# Binding a helix of V-type proton ATPase subunit G

A helix that mixes oily and charged side chains poses a double problem: a binder must cover the hydrocarbon while leaving the polar groups with either water or a partner. Our example is the C-terminal region of V-type proton ATPase subunit G from Dictyostelium discoideum, paired with an 89-residue minibinder. All structures and binding effects here are computed, and none has been measured.

Target sequence: MSSEDGIKKLLDAERTAQKIVADARQDRVQKLKKAVEEAEKEIKEFREKKDKEYKEYESKYLGASSETASQLATNANKEIDTIRNETAANKQKVVDLLIKYAITCDN

Starting binder: SLYDLVEPIYEYLPLLPPKSAPIELANVLLAIANQFPNVEVSVKYDKNGNVIELELTIENPKTGKKTTLIIDFDLKDDELIVDIEVINH

Predicted structure:
Amino acid sequence: MSSEDGIKKLLDAERTAQKIVADARQDRVQKLKKAVEEAEKEIKEFREKKDKEYKEYESKYLGASSETASQLATNANKEIDTIRNETAANKQKVVDLLIKYAITCDN
Amino acid sequence: SLYDLVEPIYEYLPLLPPKSAPIELANVLLAIANQFPNVEVSVKYDKNGNVIELELTIENPKTGKKTTLIIDFDLKDDELIVDIEVINH
Repeated sequence: MSSEDGIKKLLDAERTAQKIVADARQDRVQKLKKAVEEAEKEIKEFREKKDKEYKEYESKYLGASSETASQLATNANKEIDTIRNETAANKQKVVDLLIKYAITCDN
Repeated sequence: SLYDLVEPIYEYLPLLPPKSAPIELANVLLAIANQFPNVEVSVKYDKNGNVIELELTIENPKTGKKTTLIIDFDLKDDELIVDIEVINH
């Protein structure tokens, strides 16, 4: 076997190894891409199912447009914010009075 | 006087969930007691670990006179019943 034949076999082995690594990396990329696509499909199907359930509920119980349902949600959130603000304000009033009497000891 | 706290406490507690309101107020009172040496807070529990009474005592360090605010809780059918008393020593 000549020295040129030995060098050629070493270069071919390296090229084969490089191709195996490249193919494995490409396979990993394709598997990740497929996994992302399947996750997106599942999210889309879940969203469509929930939208259908909402439309069936709306037709059966509210008899109202989606704008009315959105308005009800907006009003509920506004009421929740109002309660939170009142709670914080009344808590602070109690705290301020407690501090006042702790400092002054005004029995 | 500490009697001025009665109405603000009655205005504050109904804004809280009935089951958590005694603990929430206890935490407020305990925070004050931690900052002021002349303030003592006592917490009384039932057999299930629910807060049923809070006592807040403020002492005038110059005179030694104390005033105690007593708050009793009774939770019935998800309604919190609150009774507040002030005692001058």

In the starting model, binder helix 1 runs along the target from Glu86 to Tyr101. Helix 2 and the following loop cover target Leu98, Ile99, Ala102 and Ile103, while the binder's strands reach the tail, Cys105 to Asn107. Each mutant is built from and compared with the current lead, initially this starting binder.

## 1. N34M/N60D/K62N/T67S

N34M/N60D/K62N/T67S leaves computed binding about level. Binder Asp60 rests on target Cys105 as the asparagine does, Met34 only grazes target Val29, and position 62 stays out of contact. Ser67 lacks the threonine's hydrogen bond to target Asn107, but binder Ser1 and Asp4 now bond to that residue, Asp4 leaving target Tyr101. These exchanges may cancel out. The starting binder remains the current lead.

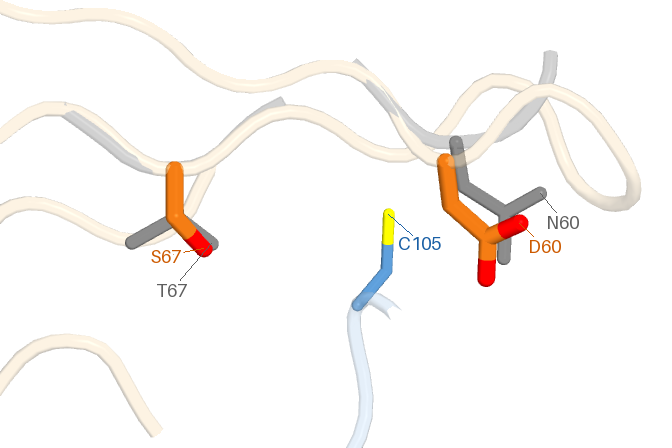
N60D/T67S near target Cys105, with the old binder overlaid on the new pose, old side chains in gray, new ones in orange and target residues in blue. Dashes in these pictures mark polar contacts in a single prediction; the text counts only contacts that most of the models share.

## 2. Y3D/E11R/A33G/N48D

Y3D/E11R/A33G/N48D roughly matches the current lead in silico and is not kept. Reversing the charge at position 11, in helix 1, removes a salt bridge to target Lys93, and the arginine merely brushes target Leu32 and Asn90. New salt bridges, from binder Asp3 and Glu7 to target Arg25 and Arg28 respectively, may compensate. Positions 33 and 48 have no lasting target partner before or after.

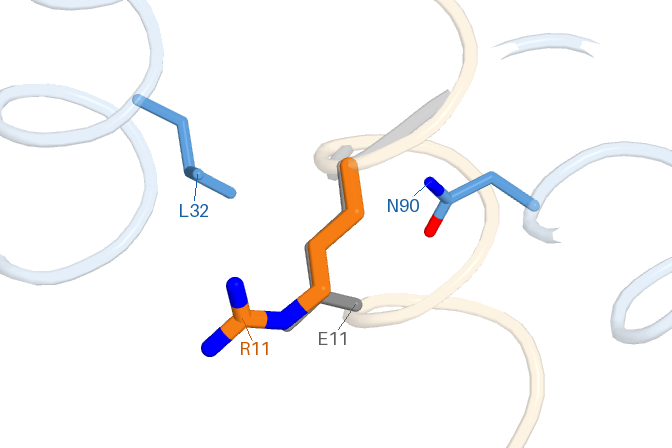
E11R with target Leu32 and Asn90, the old binder overlaid on the new pose.

## 3. S1W/P8D/L16T

S1W/P8D/L16T is predicted to diminish binding and is discarded. In the current lead, the Ser1 backbone hydrogen-bonds to target Tyr101, Pro8 lies against target Lys93 and Leu97, and Leu16 skims target Thr87. The mutant cannot be placed reliably, so its contacts are unknown. A carboxylate beside Leu97 could be costly to strip of water, although either of the other mutations may contribute.

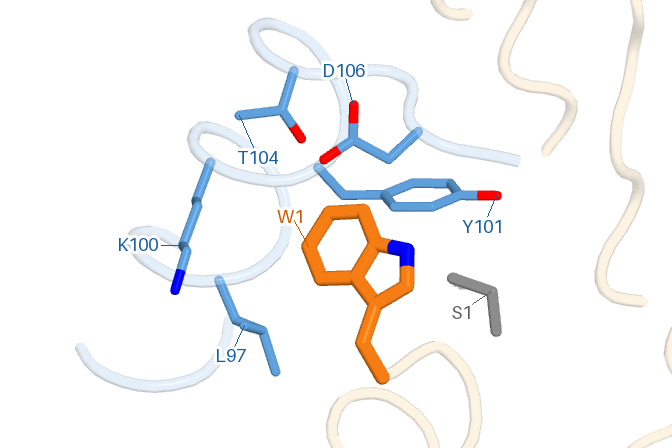
S1W, overlaid on the new pose, with target Leu97, Lys100, Tyr101, Thr104 and Asp106.

## 4. L15I/F36H/D72R

With L15I/F36H/D72R, computed binding goes down, and the current lead stands. Before mutation, binder Leu15 touches target Glu86, Thr87 and Asn90, the loop residue Phe36 covers target Ile99, Ala102 and Ile103, and Asp72 is outside the interface. No trustworthy arrangement emerges afterward. Histidine is smaller and more polar than phenylalanine and plausibly suits that oily patch less well, but its effect is not isolated.

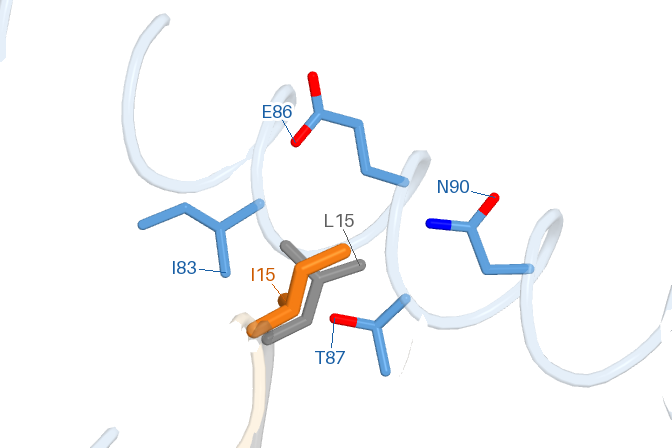
L15I, overlaid on the new pose, with target Ile83, Glu86, Thr87 and Asn90.

## 5. L29F/N60D/L69I

L29F/N60D/L69I outperforms the current lead in silico and replaces it. Phe29, in helix 2, sits on target Leu98 as the leucine does. Binder Leu56 now meets Leu98 too, while binder Ile32 loses target Ile99. Position 60 keeps target Cys105, and position 69 remains out of contact.

The larger ring may fill the space around Leu98 more completely, which would suit a purely hydrocarbon side chain. That is an inference, since all three mutations are carried forward together.

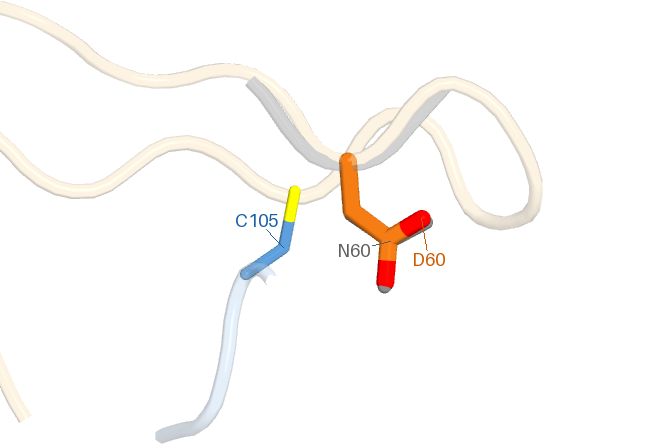
N60D beside target Cys105, the old binder overlaid on the new pose.

## 6. Y12L/Y45H/L54A/L56I

Y12L/Y45H/L54A/L56I underperforms in silico and is dropped. In helix 1, Tyr12 spans target Asn90, Lys91 and Val94, whereas the shorter leucine misses Val94. In strand 1, His45 gives up the tyrosine's packing against target Lys31 and Leu32 and its hydrogen bond to the Leu32 backbone. In strand 2, Ile56 scarcely reaches target Leu98, and position 54 touches the target in neither form. Thinner packing at several places probably adds up.

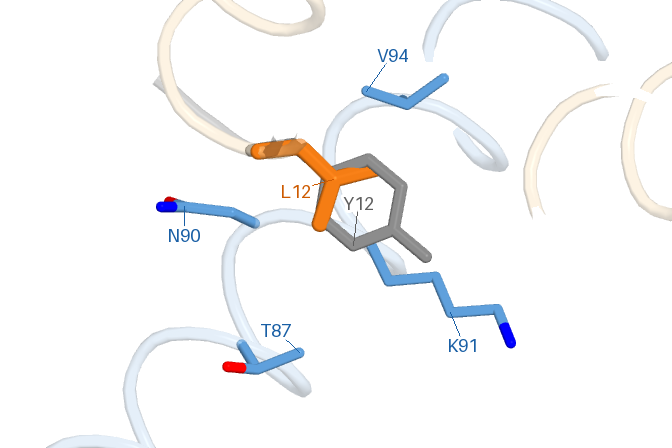
Y12L with target Thr87, Asn90, Lys91 and Val94.

## 7. P8L/Y12L/A26I

For P8L/Y12L/A26I, computed binding goes down sharply, so nothing is kept. Binder Pro8 and Tyr12 normally cover target Asn90, Lys91, Lys93, Val94 and Leu97 between them, while Ala26 in helix 2 has no stable target contact. The mutant's position is too uncertain to interpret. Both mutants containing Y12L fare worse, suggesting that the tyrosine's reach matters, though added bulk at 8 or 26 could also disturb the fit.

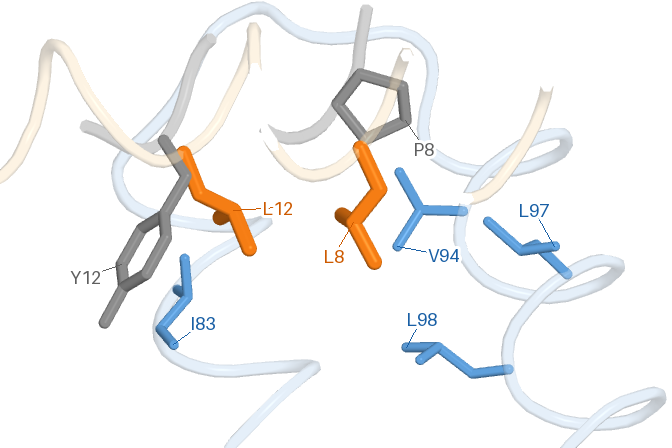
P8L/Y12L, overlaid on the new pose, with target Ile83, Val94, Leu97 and Leu98.

## 8. F29L/A33G/N88D

F29L/A33G/N88D is predicted to diminish binding, leaving the current lead in place. Leu29 still touches target Leu98, but binder Tyr12 loses target Val94. Positions 33 and 88 stay off the interface. Because A33G also appears in the neutral mutant 2, loss of the Phe29 ring is a reasonable suspect, although a helix-loosening glycine or the new charge at 88 cannot be excluded.

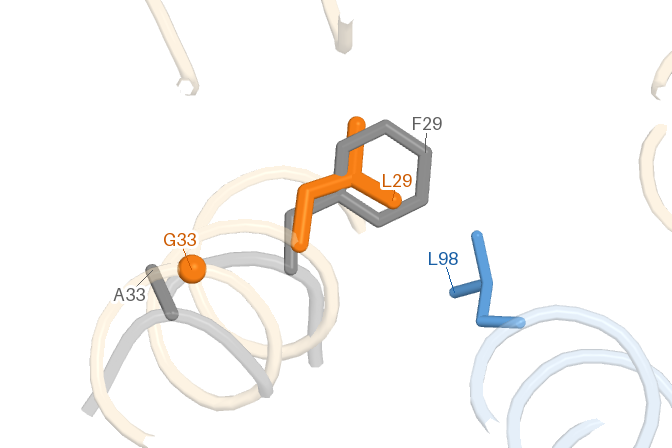
F29L/A33G with target Leu98.

## 9. L2I/I23K/F29L/D60N

L2I/I23K/F29L/D60N underperforms by a wide margin in silico and is set aside. Each replaced binder residue has a target partner: Leu2 meets Tyr101, Ile23 meets Ala35 and Val36, Phe29 meets Leu98, and Asp60 meets Cys105. The mutant yields no dependable complex. The result again fits a preference for phenylalanine at 29, but the size of the loss cannot be assigned to any one mutation.

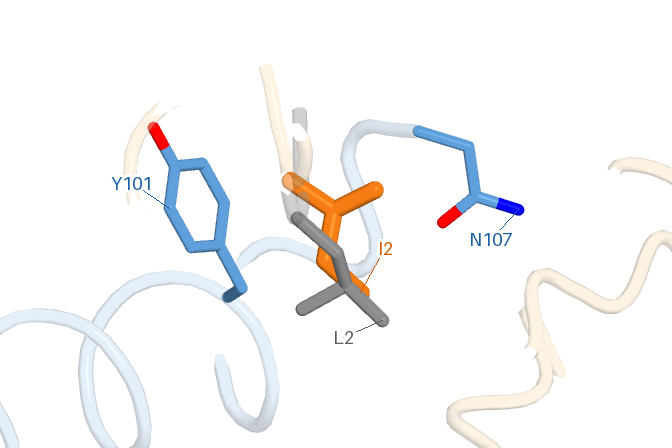
L2I with target Tyr101 and Asn107.

## 10. L13I/F36Y/E40K

L13I/F36Y/E40K has little predicted effect on binding and is not adopted. Binder Tyr36 covers target Ile99, Ala102 and Ile103 just as phenylalanine does, and positions 13 and 40 make no persistent contact. Set beside the histidine of mutant 4, this suggests that the patch favors a six-membered aromatic ring and tolerates a hydroxyl on its edge.

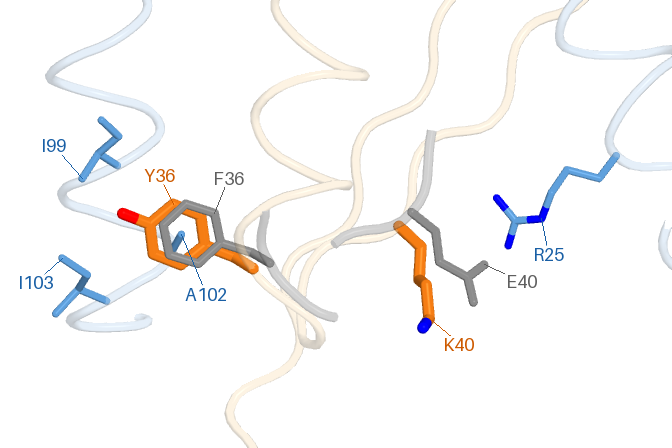
F36Y/E40K with target Arg25, Ile99, Ala102 and Ile103.

## 11. L15N/I23E/T67S/N88H

L15N/I23E/T67S/N88H is predicted to boost binding slightly and becomes the current lead. Binder Asn15 keeps target Thr87, lets go of Glu86 and turns packing against Asn90 into a hydrogen bond, a natural role for an amide on this polar stretch. Ser67 and His88, at strand positions idle in the previous lead, hydrogen-bond to target Asp106.

Meanwhile, Glu23 loses the isoleucine's contact with target Ala35 and Val36, perhaps offsetting some of the gain. Ser67 finds no partner in mutant 1, so its role appears to depend on context.

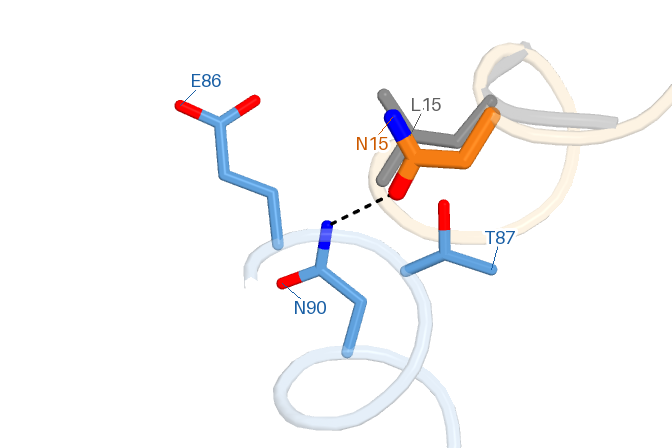
L15N, overlaid on the new pose, with target Glu86, Thr87 and Asn90.

## 12. A31S/I71V/E79V

With A31S/I71V/E79V, computed binding goes up a little, and this mutant takes over as the current lead. The positions lie in helix 2, strand 3 and strand 4, and none holds the target before or after. Elsewhere, binder Pro8 slips off target Lys93. The contacts do not explain the gain.

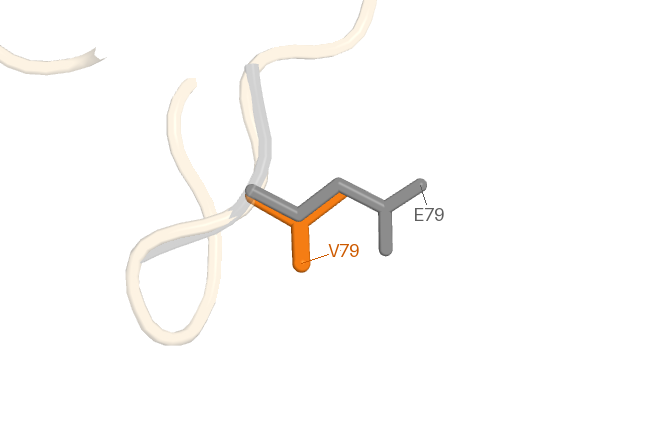
E79V, with the old binder overlaid on the new pose and no target residue near enough to draw.

## 13. L30W/A33D/V43E

L30W/A33D/V43E performs on a par with the current lead in silico and is not retained. Previously unengaged binder positions now reach the target's N-terminal region: Trp30 lies against Arg28 and Leu32, while Asp33 and Glu43 form salt bridges with Arg25 and Arg28, respectively. Extra contacts need not raise predicted affinity, possibly because pairing charges only just repays the cost of removing their water.

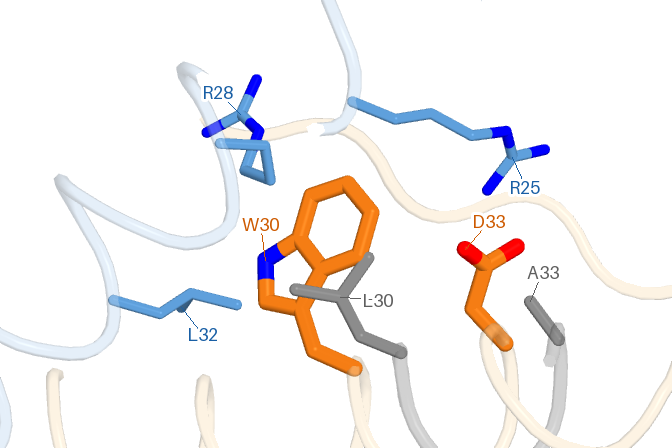
L30W/A33D with target Arg25, Arg28 and Leu32.

## 14. K19N/L56I/S67R

K19N/L56I/S67R is predicted to diminish binding greatly and is rejected. In the current lead, Leu56 presses on target Leu98, Ser67 hydrogen-bonds to target Asp106, and the loop residue Lys19 has no regular partner. The mutant's placement is unreliable. Arginine could in principle pair with aspartate but may be too long here. L56I also recurs from mutant 6, where its branched side chain draws back from Leu98, so either mutation could be responsible.

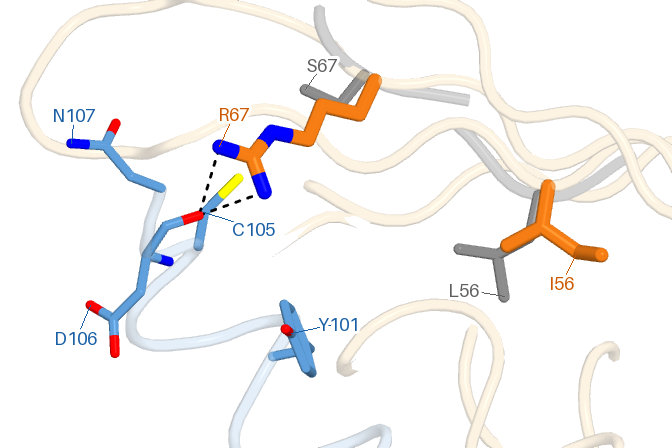
S67R/L56I, overlaid on the new pose, with target Tyr101, Cys105, Asp106 and Asn107.

## What the target asks of a binder

The best design overall is mutant 12, which also inherits the mutations of mutants 5 and 11. It far outperforms the starting binder in silico, and its interface is predicted with moderate confidence.

Final binder: SLYDLVEPIYEYLPNLPPKSAPEELANVFLSIANQFPNVEVSVKYDKNGNVIELELTIEDPKTGKKSTIIVDFDLKDDVLIVDIEVIHH

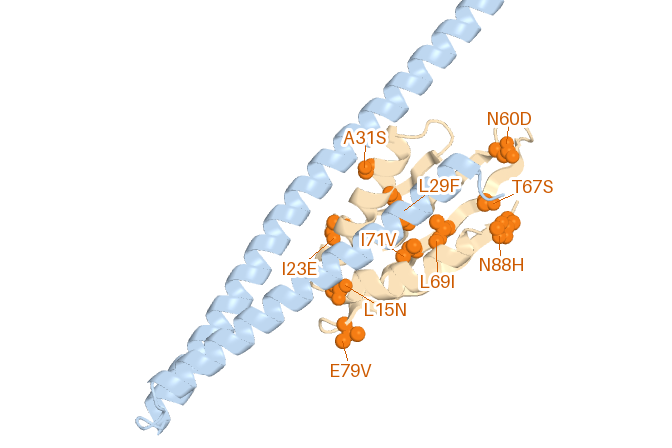
The whole final complex, with the target in pale blue, the binder in pale orange and side chains that differ from the start as orange spheres.

The predictions favor a well-filled hydrophobic center. Binder Leu5, Pro8, Ile9 and Tyr12 together cover target Val94 and Leu97, while binder Phe29, Ile32 and Leu56 surround target Leu98. Binder Leu2, Asp4 and Ile58 hold target Tyr101, and phenylalanine or tyrosine at binder position 36 caps target Ile99, Ala102 and Ile103.

At the edges, the predictions lean modestly toward hydrogen-bonding side chains: binder Asn15 for target Asn90, Ser67 and His88 for target Asp106, and Asp60 for target Asn107. Added salt bridges to target Arg25 and Arg28 bring no clear net benefit.

They disfavor mutants that shrink the aromatic residues at binder positions 12, 29 or 36, replace Pro8, swap Leu56 for isoleucine or put arginine at 67. Because every mutation arrives with others, each of these preferences remains an inference.